The starting design is a 113-residue nanobody that sits against its target, a VOC domain-containing protein from Rikenellaceae, with all three CDR loops engaged. Every structure and binding outcome here is predicted by computer, and none is measured.

Target sequence: MRTFNHVGIILKEKMDGMIYVEPLKVHITDCSQSPNKIEFLYFEPDSPLPELVTSQGHIAYAVPNMEEAIKDAKVLFGPFDMGNMILSFVEEEGIAIEFNEFK

Starting binder: QVQLQESGGGLVQAGGSLRLSCAASGNKYIGYSMGWYRQAPGKEREFVAAILGRDTTRYADSVKGRFTISRDNAKNTVYLQMNSLKPEDTAVYYCASATGDYWGQGTQVTVSS

The two are predicted to dock like this:
């Protein structure tokens, strides 16, 4: 079962306080500090992530088991170990949906 | 605890090939977030290749077309196939998590002319 976690919003430029995730060439904010649960993202042009993820926002859900969440999904990217959680992006209804399995 | 162990290094003549292996334990998804780095004597450690998620790969420009990163999910092992080796590829090669949190001990690759 999935539980809403955050919404990702793509920015055209970096903002103060972003954390850089070098393997994915993306700068992000901490959505846990956002009252509306917004993760802002700024992707560098050479990000390895697919255009659906880098150009359009996403809706993210916490999932208890990544294997089950993605086994029949249209996987765009992942699984990927961020350290504190495992993420994957899938395509549903023409948009990027993110799954997060927290450790 | 995540542990990474490299193997497959050695001495090879220029133009030759080697395959490096990195066995990972402690986290079943760590193999989806792995890379190779190298450090030659007197130089800074540099990125070589990474495999991210199921099939996303990145390569340093200096190795594109010659090196191939791959993964065996059943063995939780990441490989670096190194072809057309040159003396300038001589270095200690490290496998690491893509985020840089975990590092192996390194394996020496020496390419003689």
């Amino acid at each position: 079962m999935r539980t809403f976690n955050h919404v990702g919003i793509i920015l055209k430029e970096k903002m103060d306080g972003m954390i850089y995730v070098e393997p994915l060439k993306v700068h992000i904010t901490d959505c846990s500090q956002s009252p509306n649960k917004i993760e802002f993202l700024y992707f560098e042009p050479d990000s390895p992530l697919p255009e659906l993820v880098t150009s359009q926002g996403h809706i993210a859900y916490a999932v208890p088991n990544m294997e089950e969440a993605i086994k029949d999904a249209k996987v765009l990217f992942g699984p990927f170990d961020m350290g504190n959680m495992i993420l994957s992006f899938v395509e549903e209804e023409g948009i990027a949906i993110e799954f997060n399995e927290f450790k | 605890q995540v542990q990474l162990q490299e193997s497959g290094g050695g001495l090879v003549q220029a133009g030759g090939s080697l395959r490096l292996s990195c066995a990972a334990s402690g986290n079943k998804y760590i193999g989806y977030s792995m890379g190779w780095y190298r450090q030659a004597p007197g130089k800074e450690r540099e990125f070589v290749a990474a495999i991210l998620g199921r099939d996303t790969t990145r390569y340093a420009d200096s190795v594109k077309g010659r090196f191939t990163i791959s993964r065996d999910n059943a063995k939780n092992t990441v490989y670096l196939q190194m072809n057309s080796l040159k003396p300038e590829d001589t270095a200690v090669y490290y496998c690491a998590s893509a985020t840089g949190d975990y590092w192996g001990q390194g394996t020496q690759v020496t390419v003689s002319s």

The loops gather around the target's F77 to M82 stretch. In CDR1, Y29 and Y32 meet target P79, N27 and S33 hydrogen-bond to target D81, and K28 forms a salt bridge with target E67. CDR2 sets L52 against target P23, F77 and F80, while CDR3 reaches target P23, F80 and M82.

Each candidate makes swaps in the incumbent, the best binder so far, and they carry forward only if it wins.

## Candidate 1: Y32→V + R58→V

The binder's Y32 rests on target P79. Its R58 forms a salt bridge with target E22, hydrogen-bonds to the P23 backbone and touches P48, though it lies near the target's similarly charged K25.

Against the incumbent, this pair likely loses on predicted binding, and by a lot. No reliable bound arrangement emerges. Valine may be too short to replace either side chain, but the two effects can't be separated.

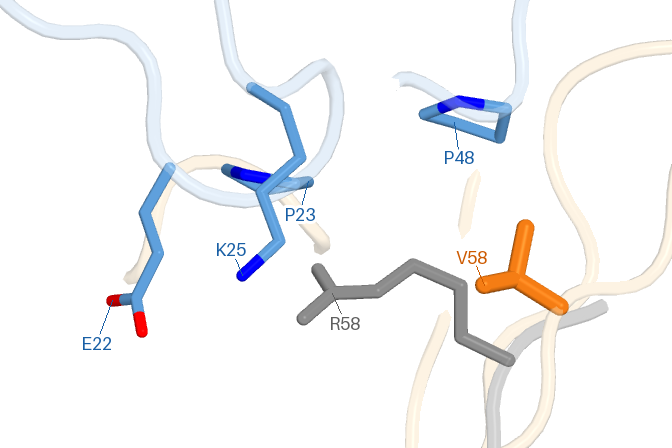
R58→V, with the old side chain in gray, the new one in orange, and target E22, P23, K25 and P48 in blue. These views use one predicted model apiece and draw its polar contacts as dashes; the discussion ignores those that don't recur across predictions.

## Candidate 2: Y29→F + T99→V

In CDR1, Y29 lies against target M66, P79 and I86 and hydrogen-bonds to the E67 backbone. In CDR3, T99 touches target M82.

The modelled interface after these swaps is plausibly far less stable, and the binder's position becomes uncertain. Both swaps remove a hydroxyl. The tyrosine's is the stronger suspect, since it probably supplies the bond to target E67.

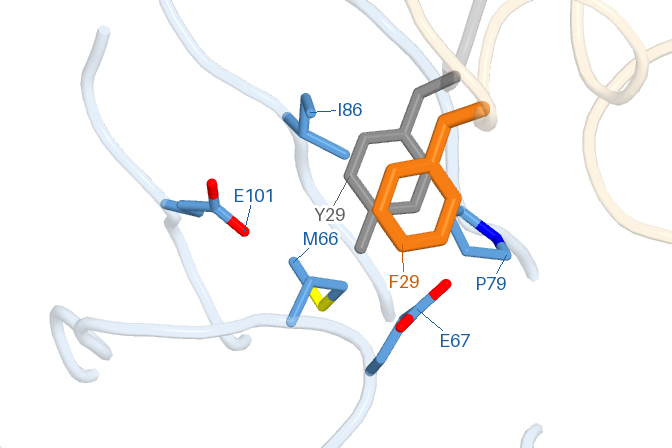
Y29→F beside target M66, E67, P79 and I86.

## Candidate 3: R58→A + A98→V

The binder's R58 pairs with target E22, while its small A98 sits against target P23 and F80.

If you make these swaps, predicted binding drops sharply. There is no trustworthy complex to inspect. Alanine cannot keep the salt bridge, and a branched valine may crowd a spot that suits a methyl group.

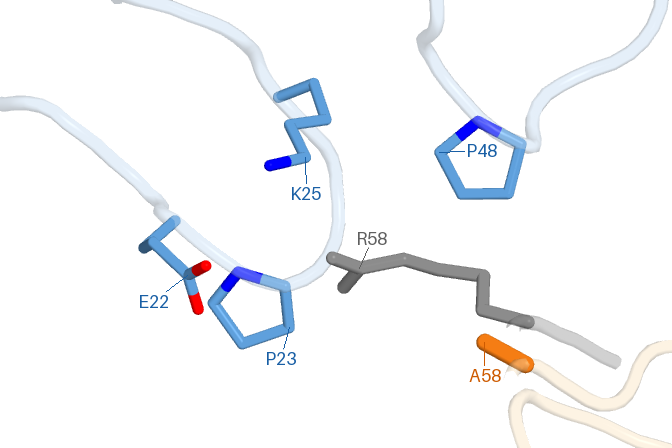
R58→A near target E22, P23, K25 and P48.

## Candidate 4: G31→I + T99→I

G31 in CDR1 has no consistent contact with the target, and T99 in CDR3 leans on target M82.

Carrying both isoleucines, the binder is expected to attach more firmly, and it becomes the incumbent. I99 now reaches target F80 as well as M82, while I31 still finds no steady partner and the binder's T56 eases away from target P48. A larger nonpolar side chain plausibly suits the oily phenylalanine and methionine, although I31 could also help by shaping its loop.

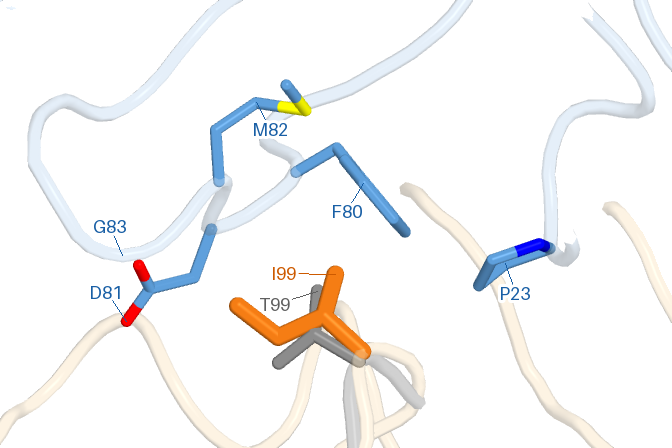
T99→I among target P23, F80, D81, M82 and G83.

## Candidate 5: Y32→W + T56→S

The binder's Y32 covers target P79, and its T56 only grazes target P48 and F77.

This candidate likely loses heavily to the incumbent on computed binding. W32 still meets the proline, and S56 still grazes the same pair. Elsewhere, binder S33 stops packing against target D81, and binder L52 picks up target P48. The bulkier ring may displace CDR1, but these modest shifts don't fully explain so large a loss.

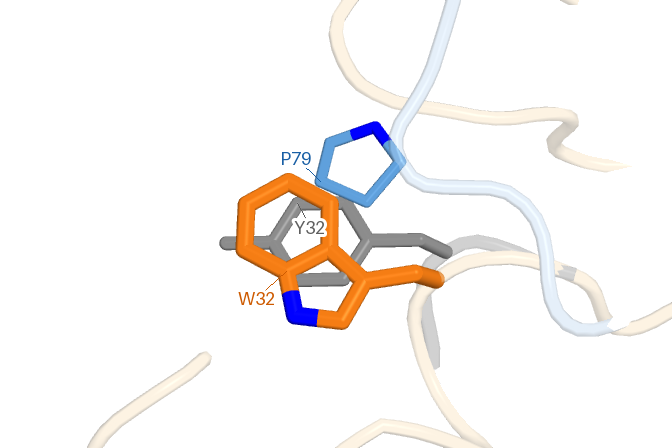
Y32→W next to target P79.

## Candidate 6: Y29→V + I99→V

The binder's Y29 spans target M66, P79 and I86 and bonds to the E67 backbone. Its I99 lies on target F80 and M82.

With two valines, the predicted interface is plausibly less stable. V99 keeps both partners, but V29 loses target M66 and the hydrogen bond, and the salt bridge from binder K28 to target E67 goes too. That points to the shortened position 29 as the likelier cause.

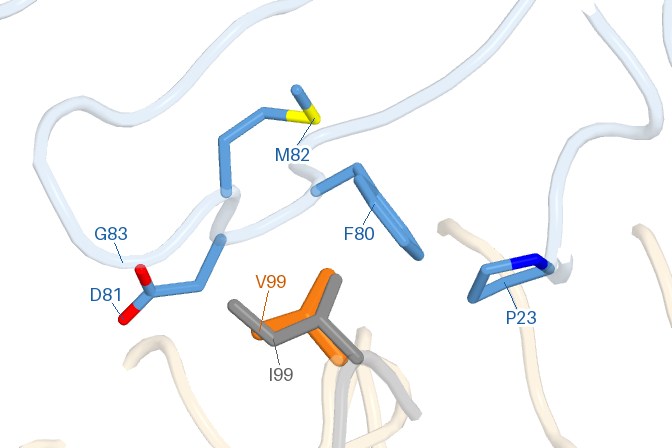
I99→V with target P23, F80 and M82.

## Candidate 7: Y32→I + A98→W

Y32 in CDR1 contacts target P79, and A98 in CDR3 tucks against target P23 and F80.

Make these swaps and computed binding goes down steeply, with no convincing placement of the binder. Tryptophan may well be too large for alanine's space, and isoleucine lacks the flat aromatic face that often pairs well with proline.

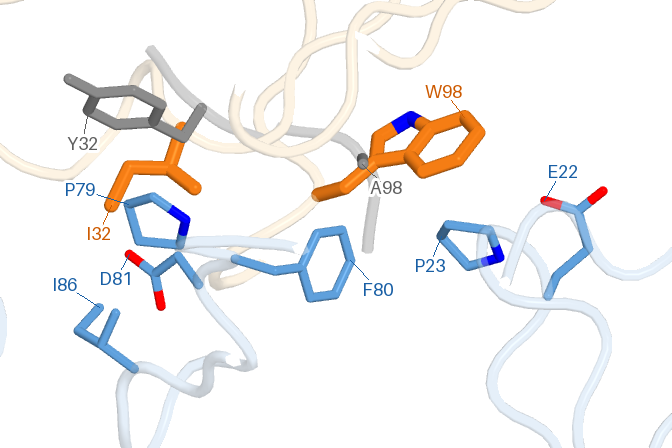
Y32→I + A98→W laid onto the incumbent's pose, near target P23, P79 and F80.

## Candidate 8: G53→L + R54→L

In CDR2, G53 brushes target F77, G78 and P79. Its neighbor R54 touches target V75 and shares a backbone-to-backbone hydrogen bond with target G78.

With the two leucines, the binder is predicted to hold far less firmly, and it finds no dependable pose. The backbones run close together here, so adding a side chain at 53 could push them apart. Losing the arginine may also matter.

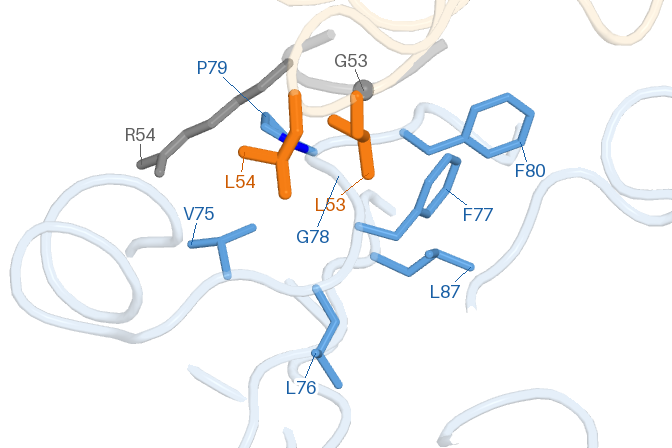
G53→L + R54→L overlaid on the incumbent's pose, with target V75, F77, G78 and P79.

## Candidate 9: M34→L + I99→V

The binder's M34 makes no lasting target contact, while its I99 meets target F80 and M82.

Against the incumbent, this pair likely ties on predicted binding, so it isn't adopted. L34 stays off the interface and V99 keeps both partners. Binder L52 gains target P48, and binder R54 gains target P79. Valine seems an adequate nonpolar stand-in at 99, unless the two swaps offset each other.

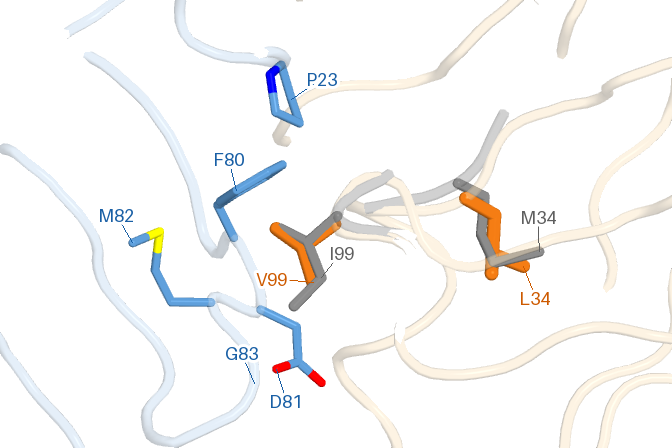
M34→L + I99→V, shown with target P23, F80 and M82.

## Candidate 10: Y29→E + S33→H

The binder's Y29 occupies the target's M66, P79 and I86 patch. Its S33 fits against target F80 and D81, hydrogen-bonding to the latter's backbone.

The computed interface is plausibly much less stable afterward, and the new contacts can't be read with confidence. Glutamate would bring a charge to a nonpolar patch near the target's acidic E67, and histidine may not fit where serine does.

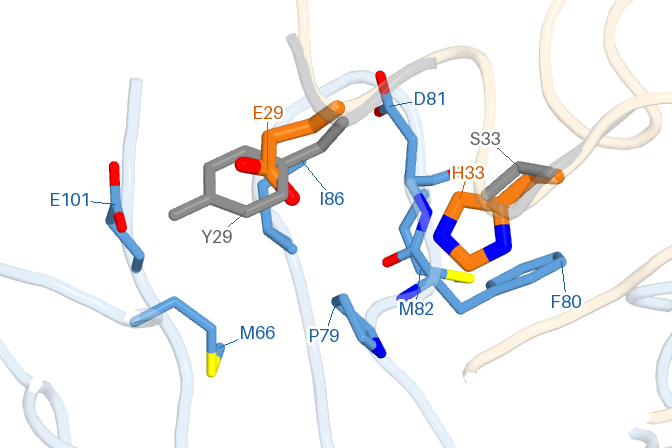
Y29→E + S33→H placed on the incumbent's pose, beside target M66, P79, F80, D81 and I86.

## Candidate 11: Y29→D + A98→L

Both binder positions face nonpolar surfaces: Y29 touches target M66, P79 and I86, and A98 touches target P23 and F80.

If you make this pair of swaps, modelled binding falls a long way. No clear binding mode remains. Aspartate is probably too short and too polar to replace the ring, while leucine may overfill the space at 98.

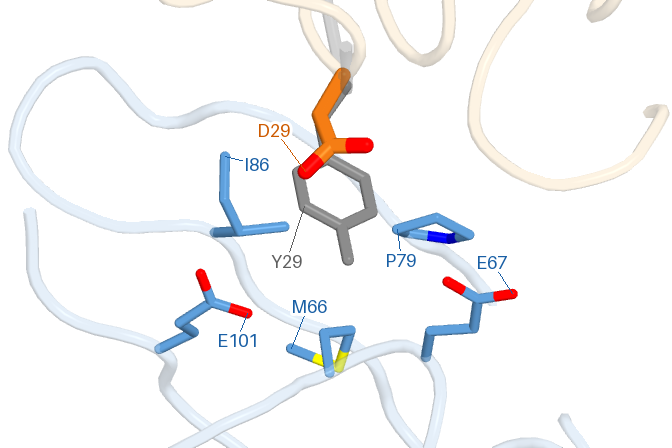
Y29→D set onto the incumbent's pose, with target M66, E67, P79 and I86.

## Candidate 12: Y32→R + S33→A

These CDR1 neighbors work along one target loop, Y32 on its P79 and S33 on its F80 and D81.

Carrying these swaps, the binder is expected to attach much more weakly, and where it would sit is unresolved. Alanine has no hydroxyl to offer the backbone of target D81, and flexible arginine may cover proline poorly. Either could be responsible.

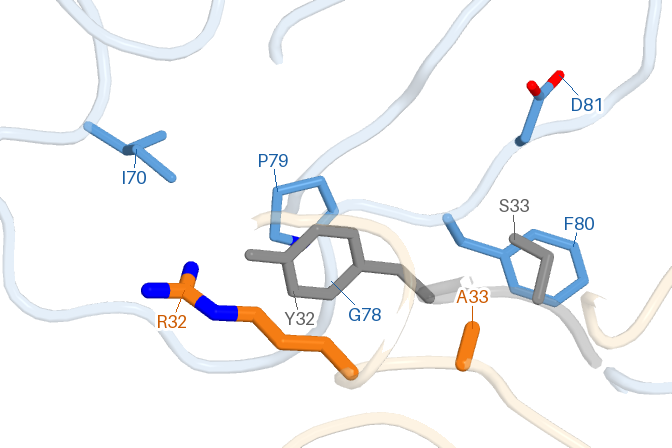
Y32→R + S33→A near target G78, P79, F80 and D81.

## Candidate 13: I99→V + D101→R

In CDR3, I99 presses on target F80 and M82, and D101 just skims target G83.

This candidate likely loses to the incumbent on modelled binding. Yet V99 keeps its partners, and R101 both packs against target G83 and hydrogen-bonds to its backbone, so the contacts don't explain the result. Since V99 also appears in the tied candidate 9, suspicion leans toward the charge reversal.

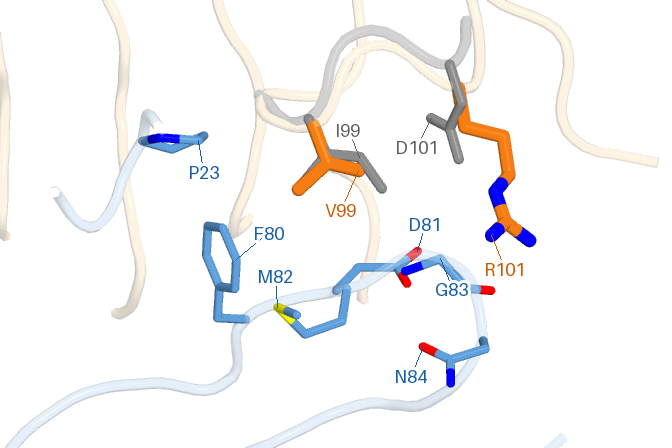
I99→V + D101→R alongside target F80, M82, G83 and N84.

## Candidate 14: T56→Y + I99→K

The binder's T56 sits at the edge of contact with target P48 and F77, and its I99 covers target F80 and M82.

After these swaps, the predicted interface is plausibly far less stable, with no well-defined complex. Burying lysine's charge against two nonpolar residues would be costly, and tyrosine may be too bulky at 56.

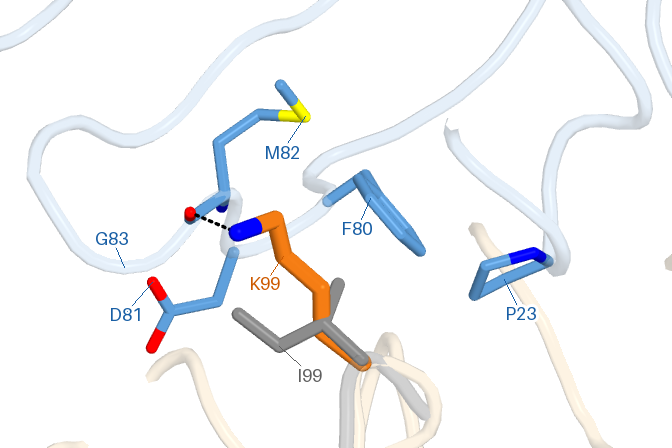
I99→K with target P23, F80 and M82.

## Candidate 15: M34→L + T56→I

M34 in CDR1 has no regular target partner, and T56 in CDR2 makes only glancing contact with target P48 and F77.

Make these swaps and predicted binding goes up. This is the new incumbent, with I31 and I99 retained. I56 settles against target P48 and F77, and binder L52 also reaches P48. Trading threonine's hydroxyl for more hydrocarbon probably suits those two rings. L34 remains off the interface, though an indirect contribution is possible.

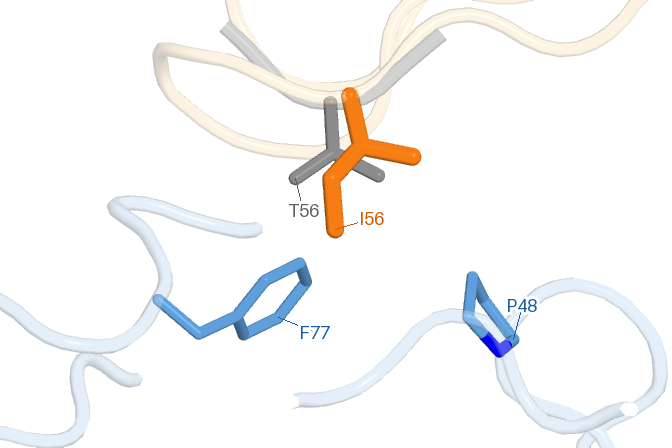
T56→I beside target P48 and F77.

## Candidate 16: Y29→F + S33→N

Besides packing, both binder residues hydrogen-bond to the target's backbone, Y29 at E67 and S33 at D81.

Against the new incumbent, the pair likely loses by a wide margin on predicted binding. F29 keeps its packing but drops the hydrogen bond, while N33 retains serine's contacts. Binder I56 gains target L49, but binder I30 loses its contact with target D81, and binder L52 leaves target P48 and F80. The missing hydroxyl may be to blame, or the larger asparagine may nudge the loops out of place.

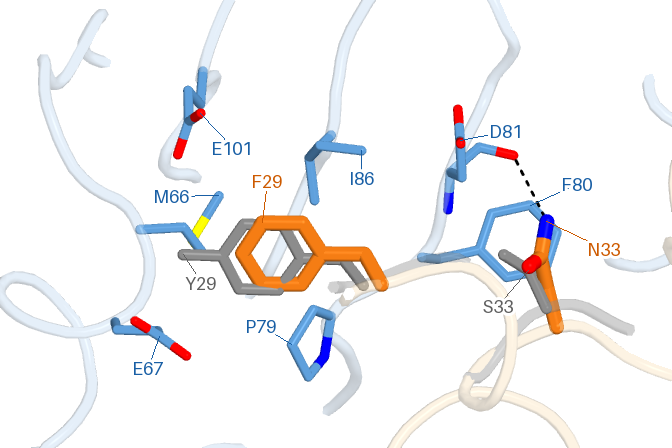
Y29→F + S33→N among target M66, E67, P79, F80, D81 and I86.

## Candidate 17: R58→L + I99→P

The binder's R58 bridges to target E22 near target K25, and its I99 rests on target F80 and M82.

With these swaps, the binder is predicted to grip far less firmly. L58 touches target P48 but forms no salt bridge, and P99 keeps both partners. Binder I30 and L52 lose target D81 and P48, respectively. The lost charge pair may outweigh any relief from repulsion by target K25, and proline may strain CDR3.

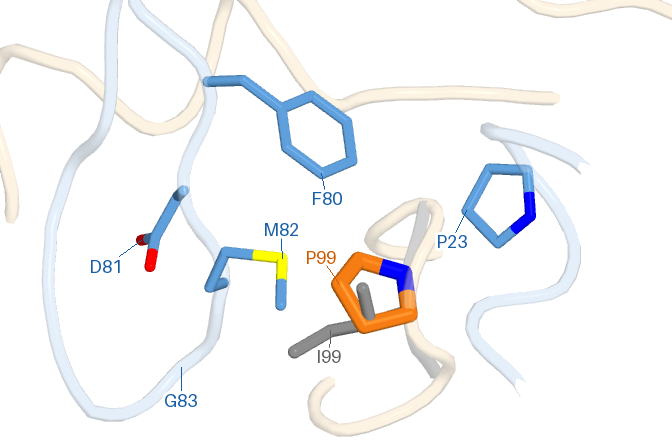
I99→P near target P23, F80 and M82.

## Candidate 18: Y29→N + Y32→F

Both binder tyrosines touch target P79, and Y29 also reaches target M66, I86 and the E67 backbone.

The resulting interface is plausibly less stable in the prediction. F32 stays on the proline, but N29 gives up target M66 and the hydrogen bond, and binder R54 slips off target V75. Position 29 loses the same contacts as it does with valine, which suggests that reach matters there.

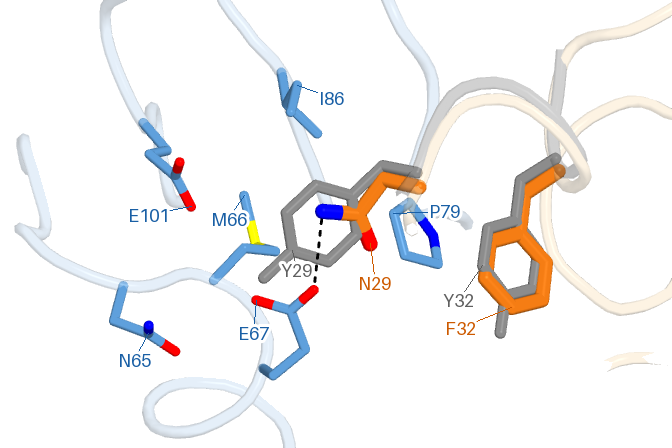
Y29→N + Y32→F with target M66, E67, P79 and I86.

## What this target wants

The best design overall is candidate 15, which carries G31→I + M34→L + T56→I + T99→I. Its interface is modelled with confidence, and its predicted binding is far better than the starting design's.

Final binder: QVQLQESGGGLVQAGGSLRLSCAASGNKYIIYSLGWYRQAPGKEREFVAAILGRDITRYADSVKGRFTISRDNAKNTVYLQMNSLKPEDTAVYYCASAIGDYWGQGTQVTVSS

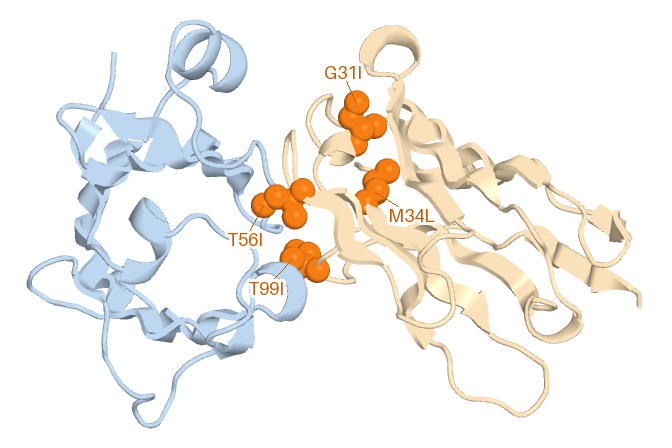
The whole final complex, with the target in pale blue, the binder in pale orange and the side chains that differ from the start as orange spheres.

The predictions favor medium-sized, branched nonpolar side chains on two patches: binder position 56 against target P48 and F77, and position 99 against target F80 and M82. Isoleucine appears to suit both, and valine may suffice at 99. Swaps are always tested in pairs, so these assignments are inferences, and the roles of the binder's I31 and L34 remain open.

They also favor keeping the original anchors. Binder position 29 seems to need tyrosine, with a ring for target M66, P79 and I86 and a hydroxyl for the E67 backbone. The best design retains Y32 on target P79, a small polar S33 at target D81, L52 amid the target's nonpolar rings, and R54's backbone bond to target G78. Its positive K28 and R58 pair with target E67 and E22.

The predictions lean against extra bulk at binder positions 33, 53 and 98, charges at 29 or 99, proline at 99, and removing R58. An added contact does not guarantee better predicted binding: the favored designs extend the nonpolar packing while keeping the salt bridges and the hydrogen bonds to the target's E67, G78 and D81.